# Tuning a minibinder against a NusG-like domain

The target is a NusG-like N-terminal domain-containing protein from Candidatus Accumulibacter, and the sequence here may cover just one domain of it.

Target sequence: MSLTASTASPWYVCLCKPRRESFAVRKLEEQGYDVFLPLLTQWEKTRDGWKQQQQVMFPRYCFLRCGRPGQSIAPIRSTPGISGLVRFGNVPATLDEAVLEALRSLTEQQARAVAGRDCPFRAGDTVDIASGPLKGMSGIVSAVAAERVTVMLSLLGREKPVALPAAHLTLA

Starting minibinder, 66 residues: GIEELEKEYKALKKRLSELEVEFMEAIGDSKTQLEIILQIRRVLKKLTAMWEKFEKARKEEARAAQ

Here is the predicted structure of the unmutated complex.
Amino acid sequence: MSLTASTASPWYVCLCKPRRESFAVRKLEEQGYDVFLPLLTQWEKTRDGWKQQQQVMFPRYCFLRCGRPGQSIAPIRSTPGISGLVRFGNVPATLDEAVLEALRSLTEQQARAVAGRDCPFRAGDTVDIASGPLKGMSGIVSAVAAERVTVMLSLLGREKPVALPAAHLTLA
Amino acid sequence: GIEELEKEYKALKKRLSELEVEFMEAIGDSKTQLEIILQIRRVLKKLTAMWEKFEKARKEEARAAQ
């Protein structure tokens, strides 16, 4: 007999106070709720190069379900960092399991696609040189290796591959 | 100016409310809910950026009123 036909708890949509999403998630988890806060990896250029940084996919929102049978959703509205549940009248909004799974898969796929990379550049990208002796030139990325990017540049009427630090480049 | 920013902000808030209604109407239709969630993401990013513009404009008005 399969137990997978049971939907022990729907996924609810929770509205968080601005910039308090991670805090609210921890407080909800302490109460025993299952919480999903979808994150995307964004590239941030720093003084020392590029780094990956997590960004909340839906600012002010997280998704949660009861973590055990019979758990009440009543305490959610008084949880620190929470403004409340999204509702139509008295009916809480819910998220289809398939949509939650799609969001989870998308964020996991994006995380895998950038894992181990040191910069956002890929072969075929057009880039501008923002620093260094070739500042002001543009080219097409031909190869990426660690923190160095090979860019095809037109120099003296000829195209030449030039390896440059990723920190010196921006996407065009 | 600040009046144009307020108009744009109110329009985005209205669009968000409309998307929330559409989301509830799409319960049971996973493809539609996913599309609506992604649209909500775009609106929320715009609202976050608009809040920063509002705070900058209010500070500039406070200085000019001295």
């Amino acid at each position: 007999m399969s137990l997978t036909a049971s939907t022990a708890s729907p996924w609810y949509v929770c509205l968080c106070k601005p910039r308090r999403e991670s805090f609210a998630v921890r407080k909800l988890e302490e109460q025993g709720y299952d919480v999903f806060l979808p994150l995307l990896t964004q590239w941030e250029k720093t003084r020392d190069g590029w780094k990956q940084q997590q960004q909340v996919m839906f600012p002010r929102y997280c998704f949660l379900r009861c973590g055990r049978p019979g758990q009440s959703i009543a305490p959610i509205r008084s949880t620190p960092g929470i403004s409340g549940l999204v509702r139509f009248g008295n009916v809480p909004a819910t998220l289809d399991e398939a949509v939650l799974e799609a969001l989870r898969s998308l964020t996991e796929q994006q995380a895998r696609a950038v894992a181990g990379r040191d910069c956002p550049f890929r072969a075929g990208d057009t880039v501008d040189i923002a620093s260094g002796p070739l500042k002001g030139m543009s080219g097409i990325v031909s190869a990426v290796a660690a923190e160095r990017v090979t860019v095809m540049l037109s120099l003296l009427g000829r195209e030449k591959p030039v390896a440059l630090p990723a920190a010196h480049l921006t996407l065009a | 100016g600040i009046e144009e920013l307020e108009k744009e902000y109110k329009a985005l808030k209205k669009r968000l409310s409309e998307l929330e209604v559409e989301f509830m109407e799409a319960i049971g239709d996973s493809k539609t809910q996913l599309e609506i969630i992604l649209q909500i993401r775009r609106v929320l990013k715009k609202l976050t950026a608009m809040w920063e513009k509002f705070e900058k404009a209010r500070k500039e008005e406070a200085r000019a009123a001295q």

The site spans strands, loops and a helix of the target. It includes the stretch from M57 to F63, a loop region from V86 to D96, and the helical residues V99 and L103. The binder faces it with two helices joined by a short loop.

All structures and binding effects here are computed predictions, not measurements. Each mutant is built on the best design so far and ranked against it.

## L16P

Would you expect L16P to help the binder engage the target?

Result: No, predicted engagement seems unaffected. Binder L16, in helix 1, only grazes target Y61. Proline usually strains a helix, and this mutant cannot be placed reliably, so contacts do not explain the tie. The starting design stays.

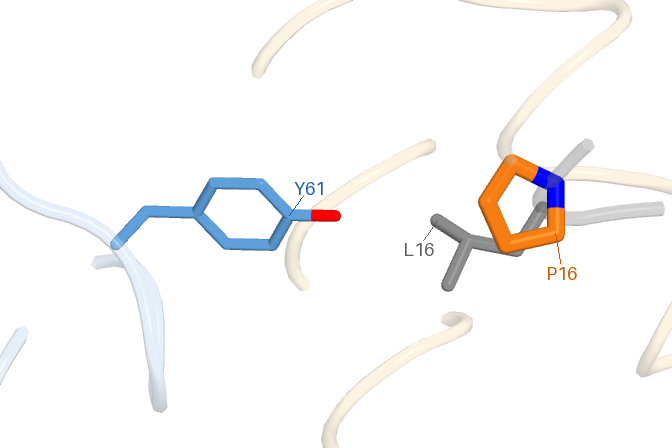
L16P laid onto the earlier pose, with the old side chain gray, the new one orange and target Y61 blue. The close-ups each come from a single predicted structure, whose polar contacts are dashed; only those that persist from model to model count as bonds in the text.

## R41S

Is R41S affinity-enhancing, affinity-reducing or affinity-neutral?

Result: Affinity-reducing, as modelled. Binder R41, in helix 2, rests against target M57 and F58. The mutant's pose is uncertain, but serine is probably too short to replace those contacts. R41 is kept.

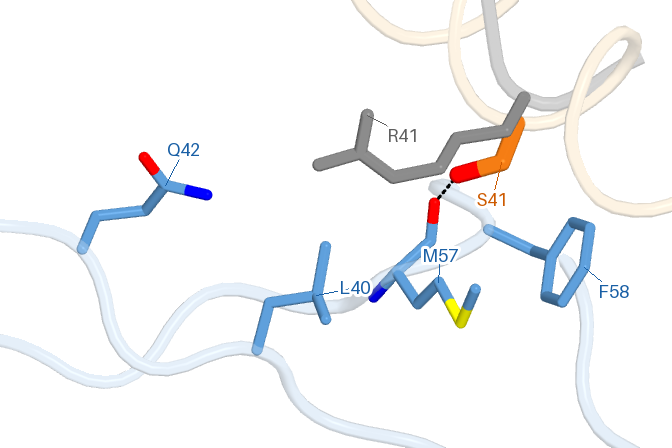
R41S with target L40, Q42, M57 and F58.

## F23Y and E25D

Would F23Y with E25D be a gain or a loss for binding?

Result: A predicted loss. In helix 1, binder F23 nestles against target V13, A93, T94 and L95, while binder E25 makes no lasting contact. Tyrosine's hydroxyl may suit that largely nonpolar patch poorly, and aspartate may weaken the helix. With two mutations and no dependable pose, the cause stays open. Neither is kept.

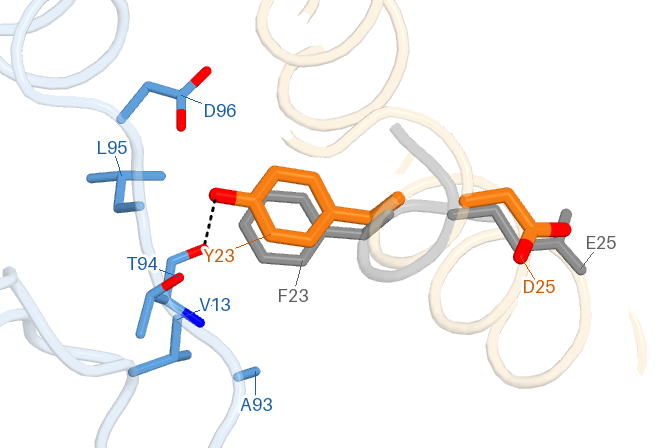
F23Y and E25D with target V13 and A93 through D96.

## S30T

Does the S30T mutant outperform the best design so far?

Result: No, it is predicted to underperform. Binder S30, at the start of helix 2, hydrogen-bonds to target D96. Threonine also has a hydroxyl, but its extra methyl may disturb the geometry, a guess given the uncertain pose. S30 stays.

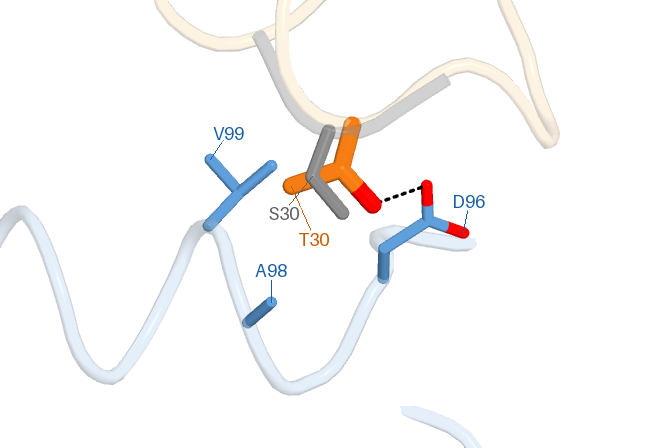
S30T with target D96, A98 and V99.

## I27Y

Does I27Y impair binding to the target?

Result: No, it improves predicted binding. In the binder's loop, I27 only brushes target T94 and D96, whereas tyrosine lies against T94, L95 and D96. Nearby, binder S30 settles against target D96, binder I37 trades target L95 for F63, and binder F23 loses target A93. The broad ring, the repacking or both may account for the gain. I27Y is carried forward.

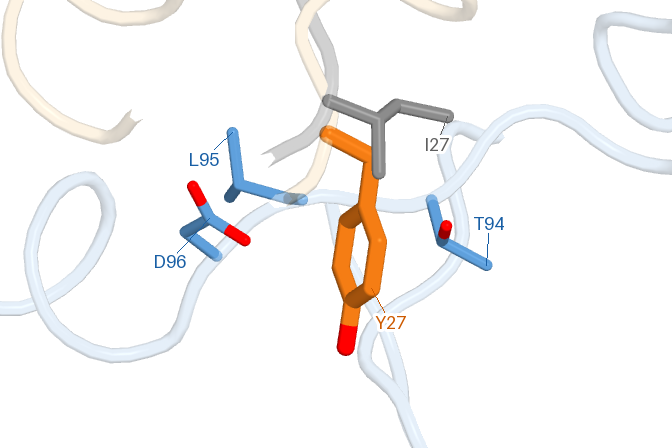
I27Y with target T94, L95 and D96.

## L16Y

Would you expect L16Y to help engagement?

Result: No, it is expected to hinder it. Binder L16 sits just within reach of target Y61, and with tyrosine there the binder has no well-defined placement. A bulky ring may be hard to fit at this edge of the interface. L16 stays.

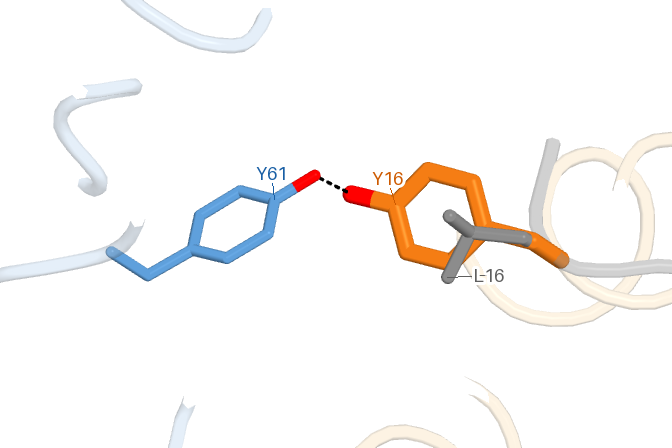
L16Y with target Y61.

## R41F

Does R41F enhance affinity, reduce it or leave it alone?

Result: It sharply reduces predicted affinity. In the best design so far, binder R41 lies along target M57 and F58 and hydrogen-bonds to the M57 backbone. Phenylalanine has neither arginine's flexibility nor its hydrogen-bond donors, a plausible cause, though the mutant yields no trustworthy pose. R41 stays.

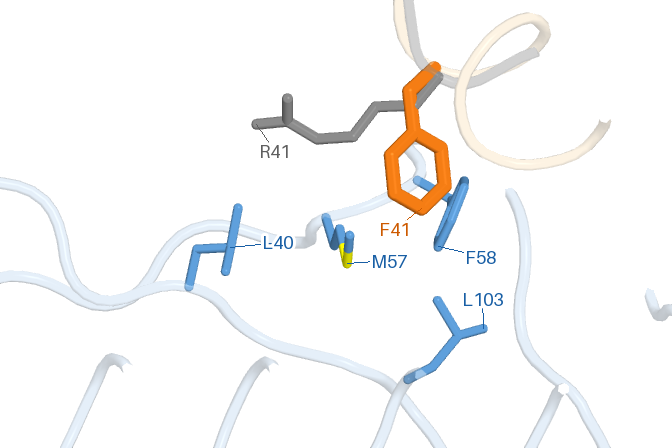
R41F laid onto the earlier pose, with target L40, M57, F58 and L103.

## L44S

Would L44S be a gain or a loss?

Result: A large predicted gain. Binder L44, in helix 2, presses against target F58, P59 and Y61. Serine keeps the Y61 contact and adds a hydrogen bond to the P59 backbone. Elsewhere, binder L16 and I40 now meet target Y61, and binder M24 reaches target R87.

Giving up a hydrophobic contact often costs something, but here a small polar side chain seems to let the helices seat more snugly while satisfying a backbone group. L44S is carried forward alongside I27Y.

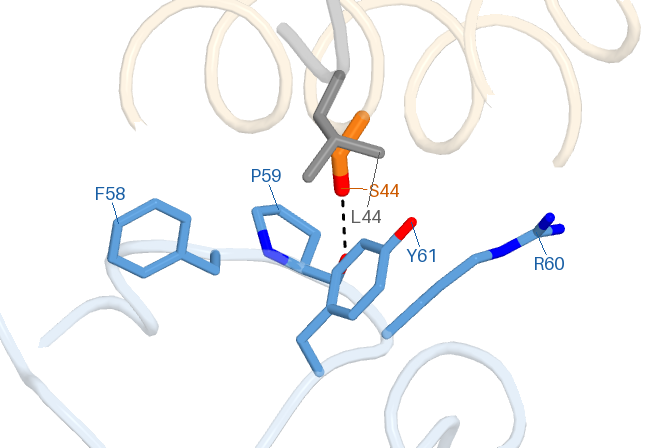
L44S with target F58, P59, R60 and Y61.

## A26R and L38D

Does the mutant with A26R and L38D beat the best design so far?

Result: No, its computed binding is far worse. Binder position 26, in helix 1, has no stable target contact before or after, and in helix 2 the faint contact of L38 with target M57 disappears. The pose shifts: binder I37 gains target L103, but binder L16, E20 and V21 lose target Y61, V86 and F88, respectively. Aspartate may unsettle helix 2, though either mutation could be responsible. Both are dropped.

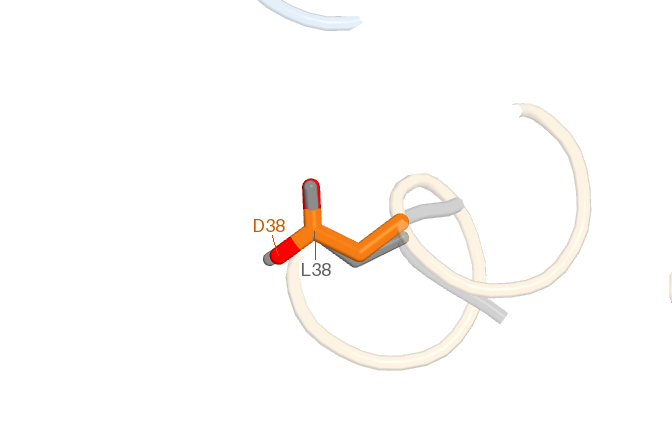
L38D with the old binder laid onto the new pose and no target residue close enough to draw.

## L34W

Does L34W impair binding?

Result: No, predicted binding is left intact. Binder L34, in helix 2, contacts target V99 and A102, while tryptophan covers A102 and L103. Binder E20 gains packing against target Y61, while binder V21 and M24 lose target F88 and V91. The larger ring appears merely to exchange contacts, and L34 stays.

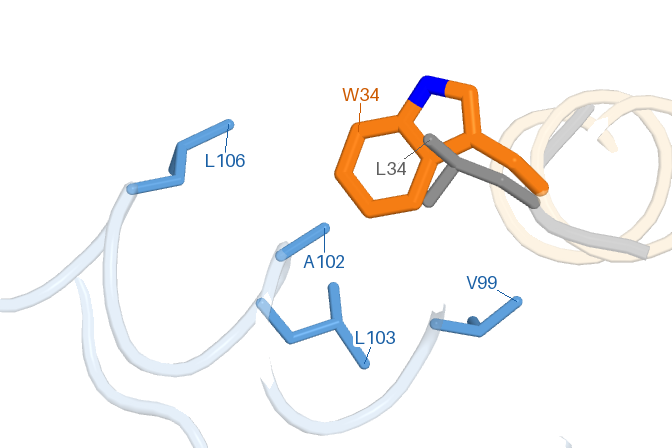
L34W with target V99, A102, L103 and L106.

## W51P

Should W51P help the binder engage the target?

Result: No, it is predicted to hinder engagement. Binder W51, in helix 2, leans on target P18, a contact that proline gives up. Binder L16 and S44 also lose their packing with target Y61, and binder K13 comes near the like-charged target R60, although binder F23 regains target A93. Both the missing ring and a distorted helix could contribute. W51 stays.

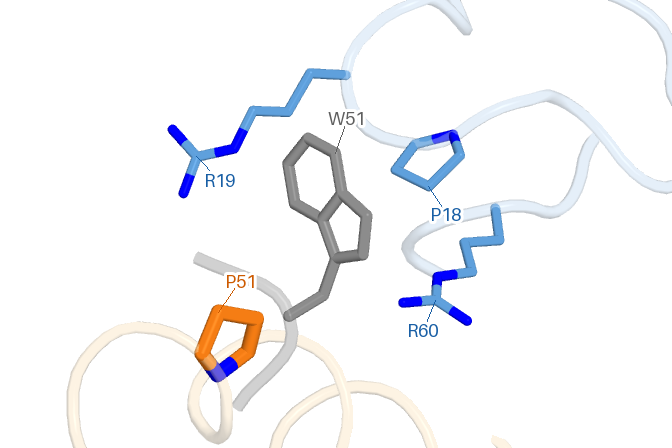
W51P with target P18, R19 and R60.

## Y27T and I37L

Are Y27T and I37L together affinity-enhancing, affinity-reducing or neutral?

Result: Affinity-enhancing, by prediction. In the binder's loop, threonine gives up tyrosine's packing on target T94 through D96 and only skims T94 and D96. In helix 2, leucine contacts target F58 and F63, as isoleucine does. Binder E20 gains packing with target Y61 and binder F23 with target A93 and T94, while binder V21 loses target F88.

The benefit may come from a subtle reseating of helix 1, but neither mutation can be credited alone. Both are carried forward with L44S.

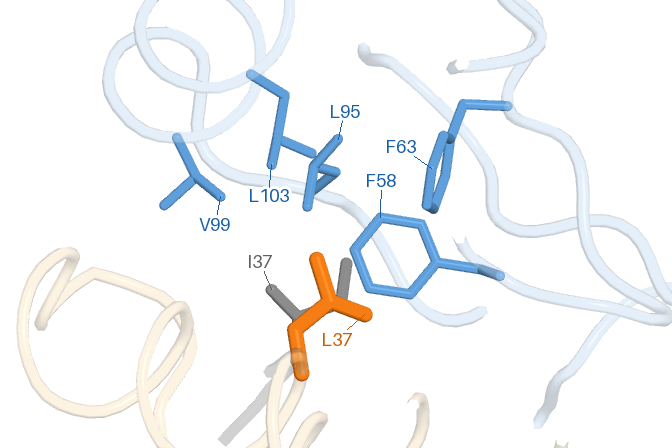
I37L with target F58, F63, L95, V99 and L103.

## F23I

Would F23I be a gain or a loss?

Result: Neither, as modelled. Binder F23 spans target V13, A93, T94 and L95, of which isoleucine keeps only L95. Binder Q33 and L34 lose packing with target D96 and V99, but the backbone of binder D29 gains a hydrogen bond to target D96, and binder L37 reaches target L95. These changes may offset each other. F23 stays.

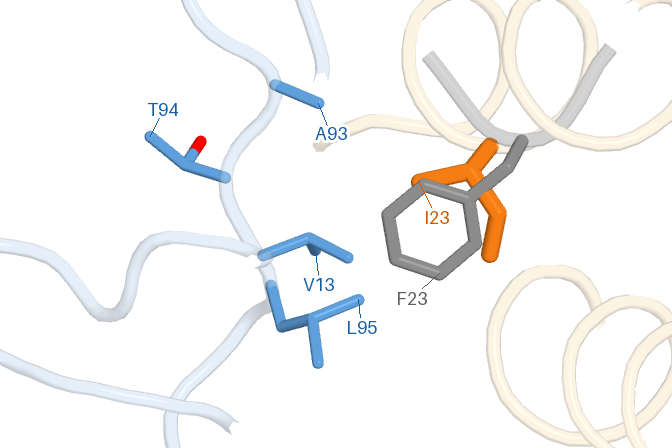
F23I with target V13, A93, T94 and L95.

## M24L

Does the M24L mutant outperform the best design so far?

Result: No, predicted performance is on par. Binder M24, in helix 1, sits against target R87, F88, V91 and A93. Leucine retains all but F88, suggesting that a similarly sized hydrophobic side chain serves about as well. M24 stays.

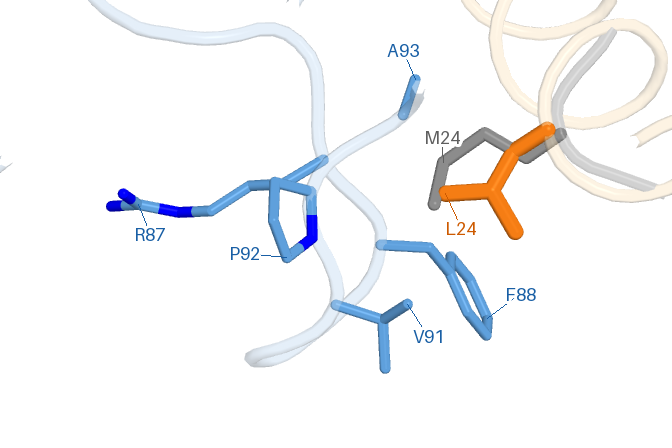
M24L with target R87, F88, V91, P92 and A93.

## I40V

Does I40V impair binding?

Result: No, computed binding holds steady. At position 40 in helix 2, both side chains contact target Y61, so isoleucine's extra carbon seems dispensable. Binder T48 picks up target R19, while binder Q33 loses target L95. I40 stays.

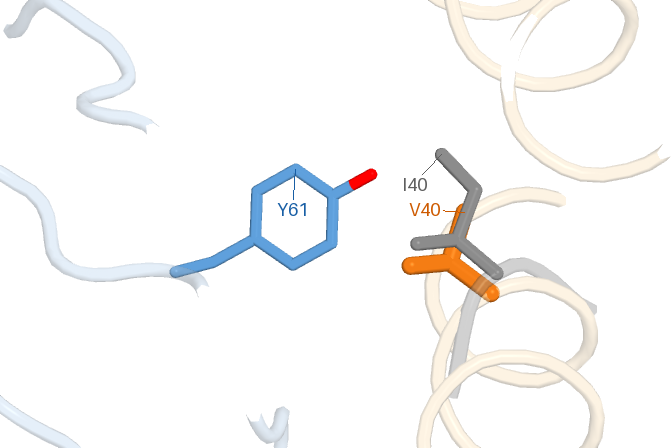
I40V with target Y61.

## L34H and E52I

Would you expect L34H with E52I to help engagement?

Result: No, modelled engagement seems unchanged. Both positions lie in helix 2. Histidine keeps leucine's contact with target V99, and isoleucine still rests on target R19 but loses glutamate's salt bridge to it. That charge pair may add little, unless one mutation masks the other. Neither is kept.

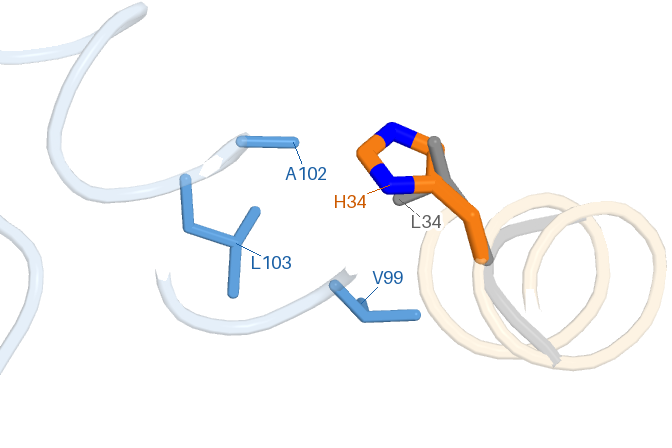
L34H with target V99, A102 and L103.

## E20L and R41M

Do E20L and R41M together enhance affinity, reduce it or leave it unchanged?

Result: They greatly reduce predicted affinity. Binder E20, in helix 1, hydrogen-bonds to target Y61 and lies against Y61 and V86. Binder R41 bonds to the target's M57 backbone while contacting M57 and F58. Neither new side chain can supply those hydrogen bonds, which may explain the drop, but the pose is unreliable and the two effects cannot be separated. Both mutations are dropped.

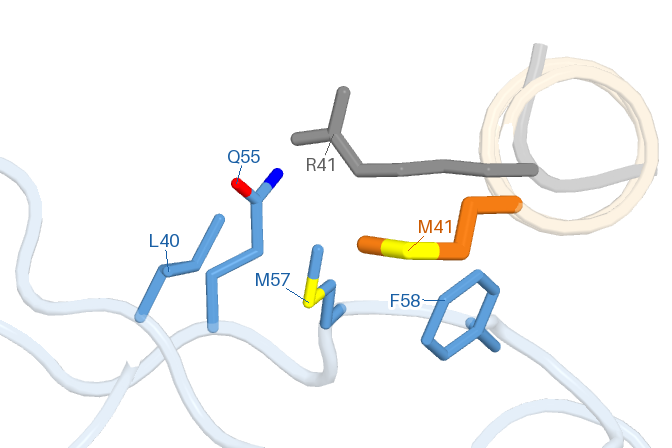
R41M laid onto the earlier pose, with target L40, Q55, M57 and F58.

## The final design

The best design overall carries I27T, I37L and L44S relative to the start. Its predicted binding is far better than the starting design's, and its interface is modelled with confidence.

Final sequence: GIEELEKEYKALKKRLSELEVEFMEATGDSKTQLEILLQIRRVSKKLTAMWEKFEKARKEEARAAQ

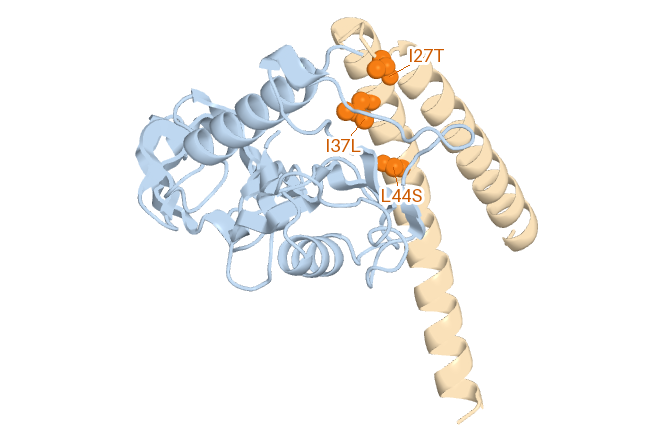
The final complex, with the target pale blue, the binder pale orange and side chains that differ from the start as orange spheres.

## What this target wants from a binder

The predictions favor hydrophobic packing held in register by hydrogen bonds, often to the target's backbone. The clearest preference is for a small, polar serine over leucine at binder position 44, bonding to target P59. They also favor keeping the long, hydrogen-bonding R41 at target M57, E20 at target Y61, and G28, S30 and Q33 around target D96.

For packing, the favored design puts hydrophobic side chains at binder positions 23 and 24 against the target's R87 to L95 region, leucine at 37 against target F58 and F63, aliphatic residues at 16 and 40 beside target Y61, and tryptophan at 51 against target P18 and R19. Binder positions 23, 24 and 40 accept the aliphatic replacements tried, and 34 tolerates quite different side chains. At 27, tyrosine beats isoleucine, yet threonine paired with L37 ranks higher still.

The predictions argue against serine or phenylalanine at binder position 41, threonine at 30, tyrosine at 16 and proline at 51. They also disfavor F23Y with E25D, A26R with L38D, and E20L with R41M, each judged only as a pair.